# Variants of a Minibinder Against a Pseudomonas Heme-Binding Protein

The target is a heme-binding protein from an unclassified Pseudomonas.

Target sequence: MSRFHTLLFIGLMSLGGHSFGQVPSQTRPSLGFDAALKLATETRQACQRMGFSVAVSVVDRQALPLVLLVSDDAFAHARKTSERKARTAASRRAPTADILDANDHEQSLGVAFHAIGLTTLSGGLPVVHDNQYIGGVGVAGAPGQNALGQDFDTLCAEAGIKSIGAQWAAAKEAKE

Starting binder sequence: MSLKVYTAKGTNGKTYKVELFLNDEDPDYIIPTVVVEKGKRVNAGLPNDDDDEYVLLYIDDKSQEKLNLTFKKD

Computed backbone of the complex, before any changes:
């Protein structure tokens, strides 16, 4: 039986009236609204400074929506695309740019992902704090890459994640 | 949802592989992408839709040049 992280009951278990700890449950950290709003705002601002009008979506650990920001001049598709990127990154716990196989885009993974509201397009990052995956961010509307081949949508998301003191990959743990 | 793949000509004279994700139930949901080296996909802008051609906006990764990528409709 899993233990509740917050409490150890020492008290007397009474008959029938108090069923504490008999149903297994888990507590997991998840991105909250205030952090999500700051993340989204700073992400949009980073893209605006580069000259891009984007949509930014932030989702929690379960890929449920927390914040959507849409710049006035964002592309018509940017809102929905940003949502799909955020959900994909949170669900896979990996940058969407890591999906590199062309067959995945055209035939199997891309078709399956788009059918259930996900995407294989770059511009989504997971949000990591204290080695926990707590949500995701997606950016759409900054086409192209910089001279180093870095995707502009992804760069904006990186800036936003840094602004709340988070990361987009859990640290690799030493087993020793 | 439909995936259509095209070969487009850029205003720089180069050719590009372009993918359009289309949704019949949401006509505003058109996702144009460019496939770059190693299969990576990058969003493109959709600046207009002429009678017999698609024209997409793309920023070339090396030159930072804004390009129109042009390809014929089906």

All structures and outcomes described here are computed predictions, and none has been tested by experiment.

## The binder's strands and their flanking loops

The combination of I31K and G45F likely disfavors complex formation relative to the starting design, which serves as the first reference. Binder I31, on strand 3, grazes target T81, H114 and L121, while loop residue G45 lightly touches target F75 and P143. The variant cannot be placed reliably, so a poorly accommodated charge or a crowded ring is only a possible cause.

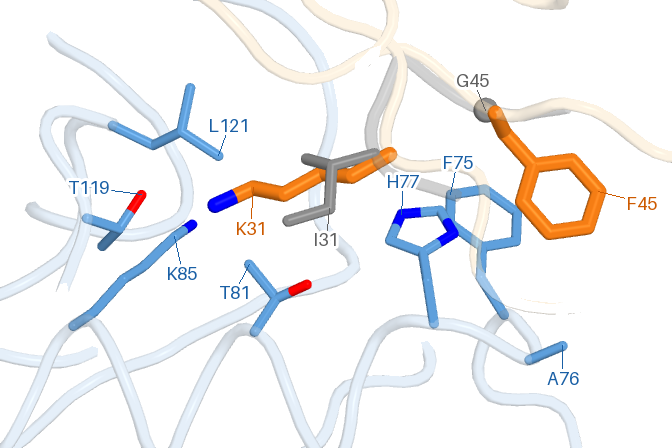
G45F and I31K are overlaid on the reference pose near target F75, T81 and L121, with old side chains gray, new ones orange and target residues blue. Dashes in these pictures mark polar contacts in a single prediction; only those that persist from model to model count as bonds in the text.

As a result of E19K and D61L, predicted affinity decreases. Binder E19, on strand 2, lies near the like charge of target E106, and loop residue D61 rests against target Q145. Reversing the charge at position 19 looks sensible, but no dependable complex emerges to explain why the pair fares worse.

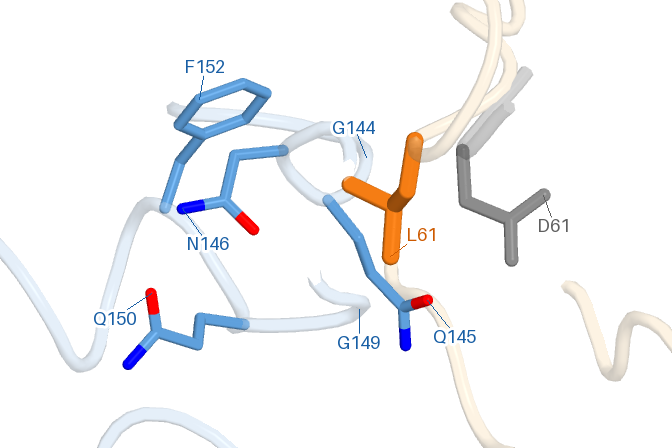
D61L is overlaid on the reference pose beside target Q145 and N146.

For Y29K, G39W and V42L, the predicted outcome is a loss of affinity. In the reference, binder Y29 leans on target K80 and hydrogen-bonds to target R84. On strand 4, G39 skims target L100 and V42 meets target G144 and Q145. The new pose is uncertain, but lysine may repel the basic pair, and the larger strand residues may not fit.

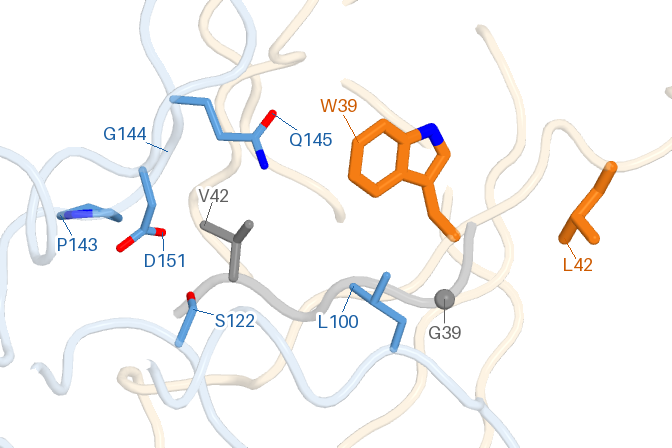
V42L and G39W are superimposed on the reference pose near target L100, G144 and Q145.

Together, T33L, R41L and D60Y likely disfavor complex formation. Among these strand residues, T33 contacts target L121, R41 hydrogen-bonds to target H105 and S122, and D60 brushes target Q145. Leucine cannot reproduce arginine's side-chain bond to the histidine, although without a trustworthy pose no single edit can be blamed.

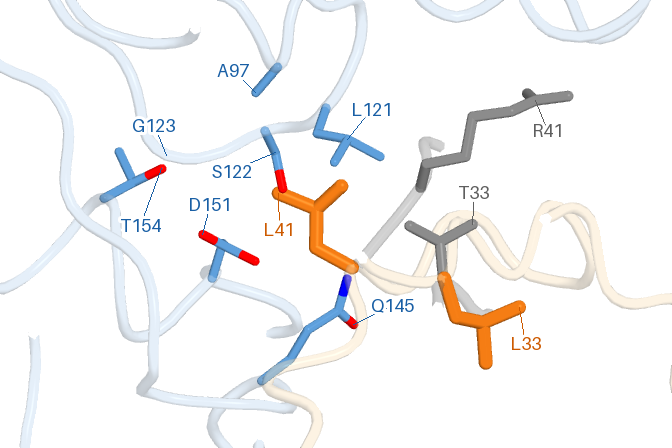
R41L and T33L are laid onto the reference pose near target L121 and S122.

With the loop edits P47K and D61A, predicted affinity increases greatly, and this design becomes the reference. Binder position 47 has no persistent target contact before or after, and A61 only grazes target Q145, N146 and A147. Elsewhere, binder N43 gains hydrogen bonds to target S122 and G144, while binder R41 loses its backbone bond to that serine. The altered loops may let strand 4 settle better, but their contributions cannot be separated.

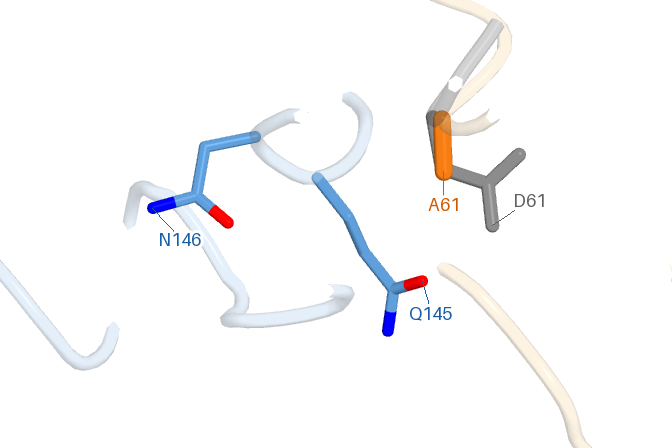
D61A is shown beside target Q145 and N146.

## The contacts near target H114 and N146

For I31M with Q64R, the prediction is a loss of affinity. Binder M31 adds packing against target T81 and H114 to the existing contact with target L121. On strand 6, however, R64 gives up glutamine's hydrogen bond to the target Q145 backbone and its close fit against target N146 and A147. That loss plausibly outweighs the added packing.

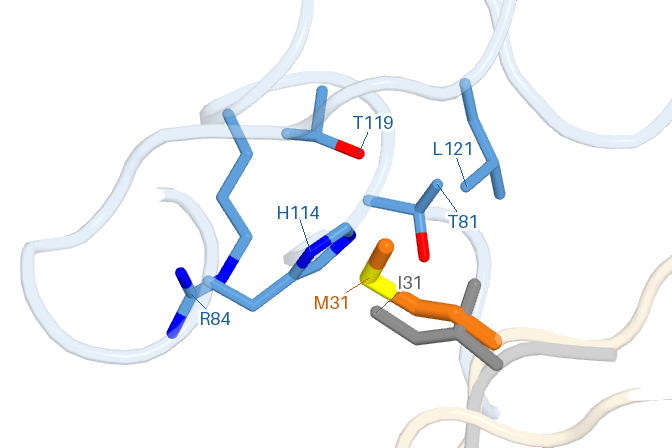
I31M is shown among target T81, H114 and L121.

Pairing M1R with I59Y likely disfavors complex formation strongly. The binder's terminal M1 lies against target H114 and A115, and I59, on strand 5, against target F52 and F152. The variant has no reliable pose, but a charge and a larger, more polar ring may suit these packing sites poorly.

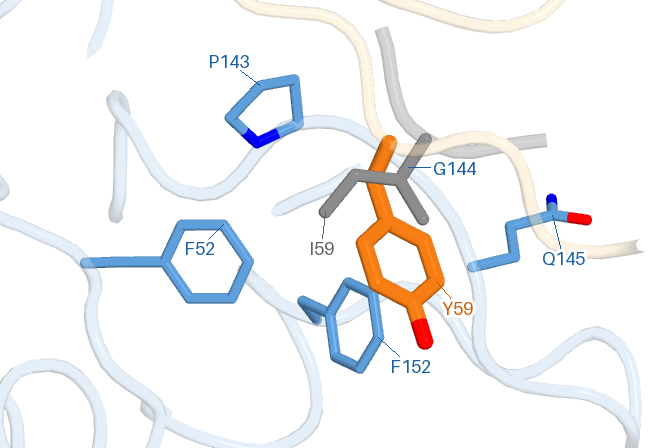
I59Y is shown with target F52, Q145 and F152.

As a result of V35A and Q64G, modelled affinity falls sharply. Binder position 35, on strand 3, makes no lasting target contact in either form, whereas G64 loses the hold on target Q145, N146 and A147. The binder shifts, parting its T33 from target L121 and its V42 from target G144. This suggests an anchoring role for Q64, though alanine may also weaken strand 3.

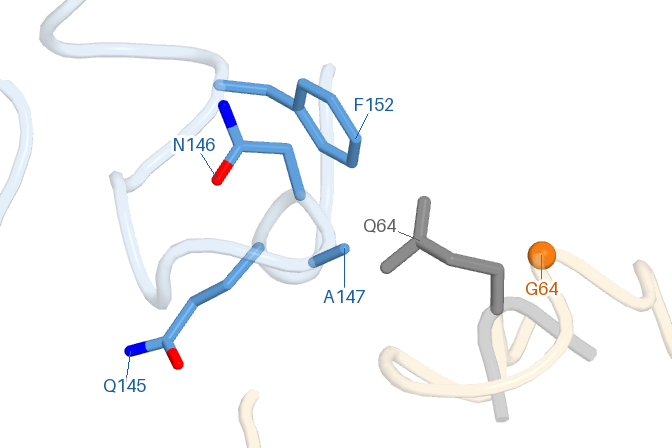
Q64G is shown beside target Q145, N146 and A147.

## Strand 4 and the loop facing target H77

For L3K and L46Q, the computed outcome is a loss of affinity. On strand 1, binder K3 replaces a glancing contact with target V111 by a salt bridge to target E106. Binder Q46 loses leucine's backbone hydrogen bond to target H77, and binder T33 leaves target L121. Since glutamine has the same backbone, leucine may help to position the loop.

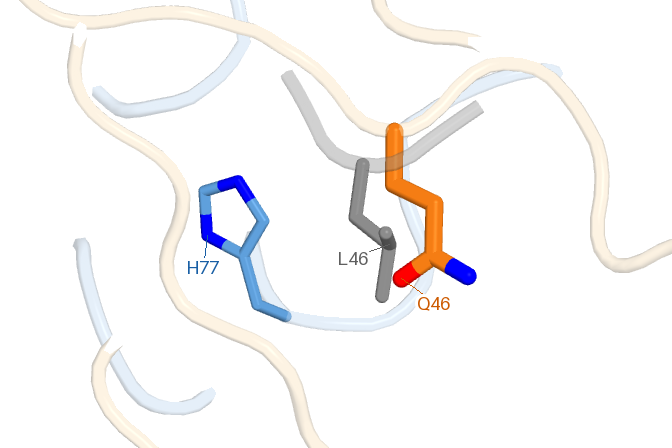
L46Q is shown next to target H77.

The set I31L, R41K and N43Y likely disfavors complex formation. Binder L31 packs more broadly, and K41 leaves target H105 to bond with target D101 and S122. Binder Y43 lies against target F75 and P143 and keeps the backbone bond to target G144, but forfeits asparagine's bonds to target S122 and D153. Binder contacts with target H77 also lapse, and the new packing apparently fails to compensate.

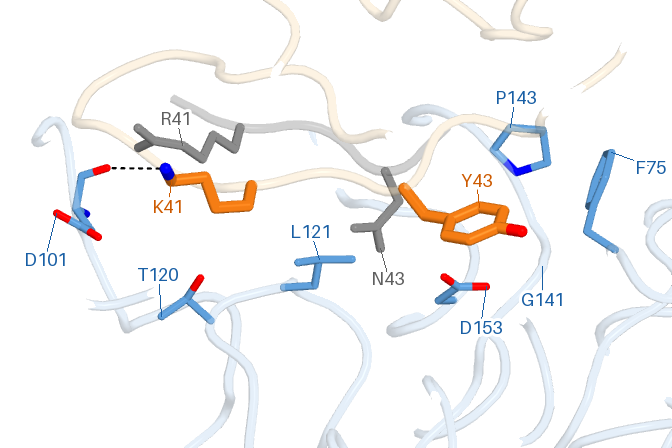
N43Y and R41K are shown with target F75, D101, P143 and D153.

Following I31N, R41L and L46A, expected affinity decreases steeply. In the reference, these binder positions meet target L121, H105 and H77, respectively. The edits make a packing residue polar, remove a charge and shorten a loop side chain, but no credible pose shows which matters most.

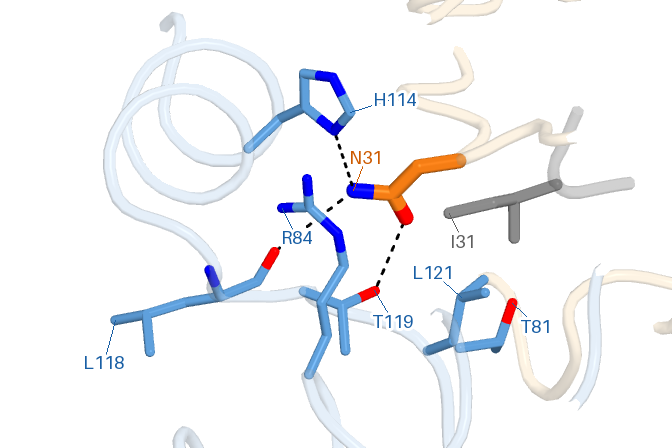
I31N is shown among target T81, H114 and L121.

For R41E, L46V and A61G, the predicted outcome is a large loss of affinity. The edits reverse the charge beside target H105, add β-branching to the loop at target H77, and remove a methyl group near target Q145. Glutamate might be repelled by nearby target D101 and D104, although the variant's placement is too uncertain to tell.

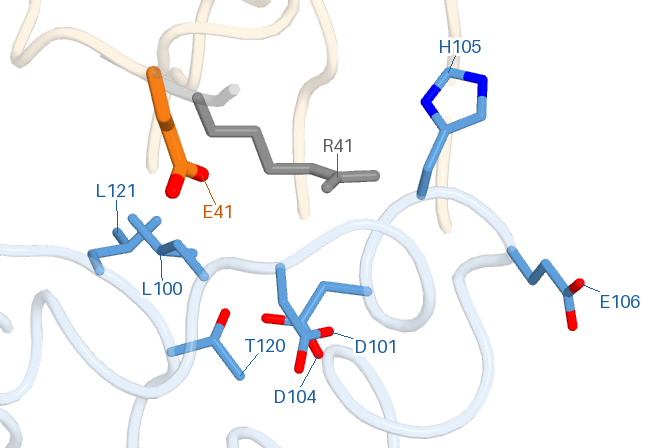
R41E is overlaid on the reference pose near target D101, D104 and H105.

## The basic helix and the polar loops of the target

Combining D26N with K40R likely favors complex formation strongly, and both edits pass into the reference. Binder N26 loses the salt bridge to target K80. On strand 4, where lysine made only faint contact, R40 rests on target A97 and hydrogen-bonds to the target G149 backbone. Binder G39 gains a backbone bond with target D101, though binder N43 releases target S122. Arginine's reach may explain the gain, but neither edit is tested alone.

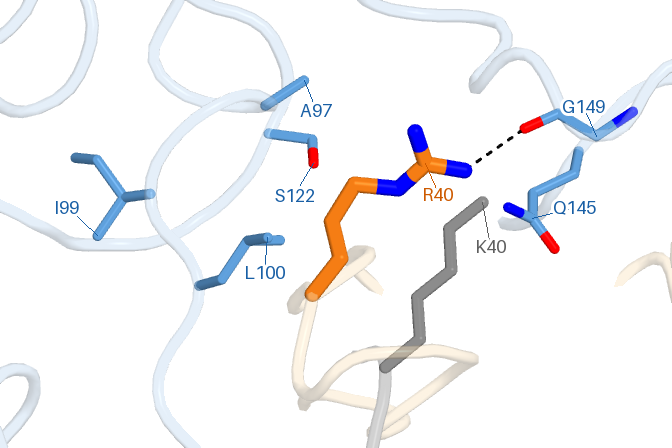
K40R is shown with target A97, Q145 and G149.

As a result of V5K, N26D and Y29D, predicted affinity increases, and this design becomes the reference. On strand 1, binder K5 exchanges packing against target D104 for a hydrogen bond to target N103. Binder D26 restores the salt bridge to target K80, and D29, replacing a ring that lay against target H77 and K80, forms one with target R84. An acidic loop appears to complement this basic helix.

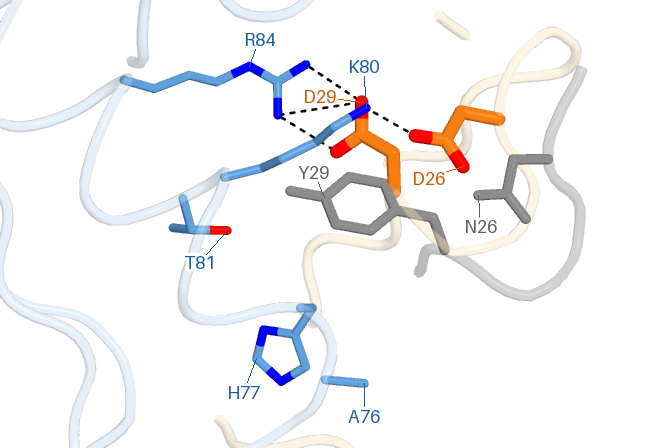
Y29D and N26D are shown with target H77, K80 and R84.

For A44Y with Q64N, a large loss of affinity is predicted. Binder loop residue A44 just reaches target H77 and P143, while Q64 bonds to the target Q145 backbone. Tyrosine may be too bulky and asparagine too short, but there is no dependable pose to confirm either idea.

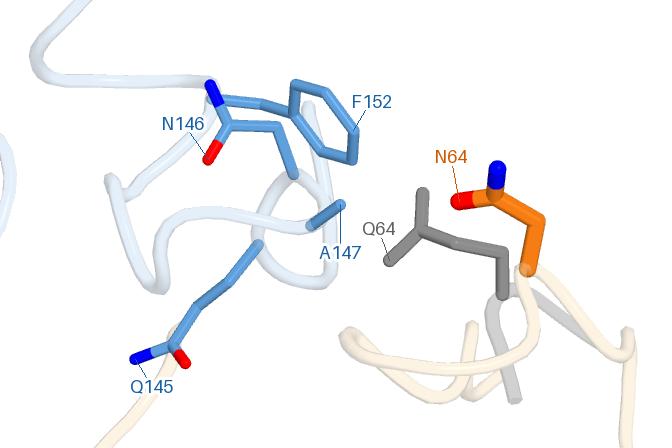
Q64N is shown beside target Q145, N146 and A147.

Together, R41N, N43S and L57F likely disfavor complex formation strongly. In the reference, binder R41 forms a salt bridge with target D101 and a hydrogen bond with target N103, while N43 bonds to target D153 and, once again, S122. The shorter replacements only skim the surface. Binder F57, on strand 5, retains leucine's contacts with target F75 and P143, so the strand 4 edits are the likelier cause.

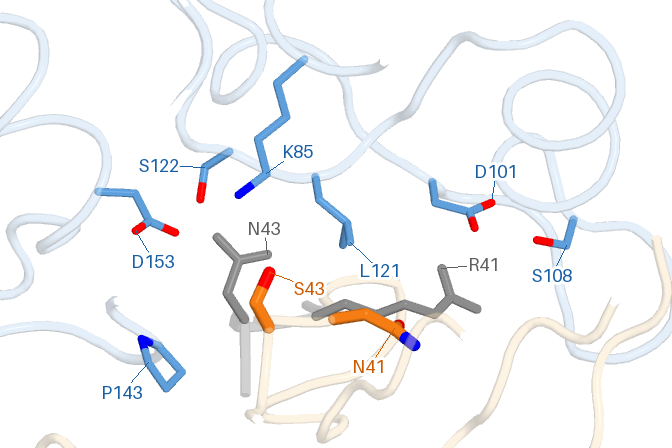
N43S and R41N are shown with target D101, S122 and D153.

## What the target wants from a binder

The best-ranked design carries V5K, Y29D, K40R, P47K and D61A, and is predicted to bind far better than the start.

Final binder sequence: MSLKKYTAKGTNGKTYKVELFLNDEDPDDIIPTVVVEKGRRVNAGLKNDDDDEYVLLYIDAKSQEKLNLTFKKD

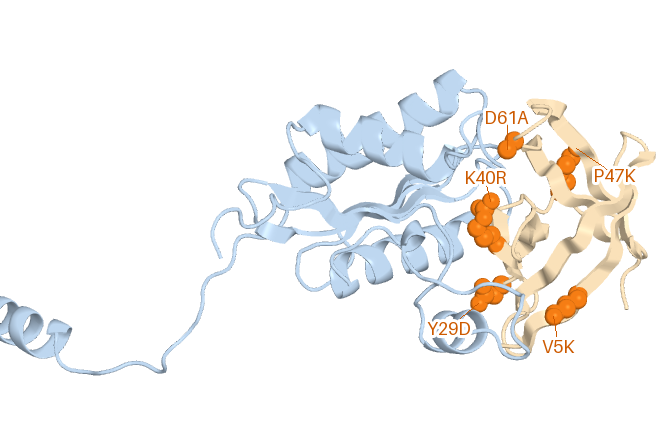
The final complex is shown with the target pale blue, the binder pale orange and side chains that differ from the start as orange spheres.

The predictions favor a polar center on binder strand 4, with a long cationic R41 for target D101 and N103, and the N43 amide for target S122 and D153. They also favor glutamine at position 64 for the target Q145 backbone, acidic residues at 26 and 29 opposite target K80 and R84, and a hydrogen-bond donor at 5 for target N103. Binder R40, K47 and the small A61 accompany the largest predicted gains, although R40 and K47 show no steady contact in the final complex.

Around this center, the favored design keeps nonpolar side chains: binder M1, F21 and I31 against target H114, V42 against target G144, L57 against target F75 and P143, and I59 against target F52 and F152. It also retains L46, whose backbone bonds to target H77.

The predictions disfavor designs that replace binder R41, N43, L46 or Q64, make positions 1 or 31 polar, or put large rings at 39, 44 or 45. Because every design combines edits, these preferences remain inferences about the individual positions.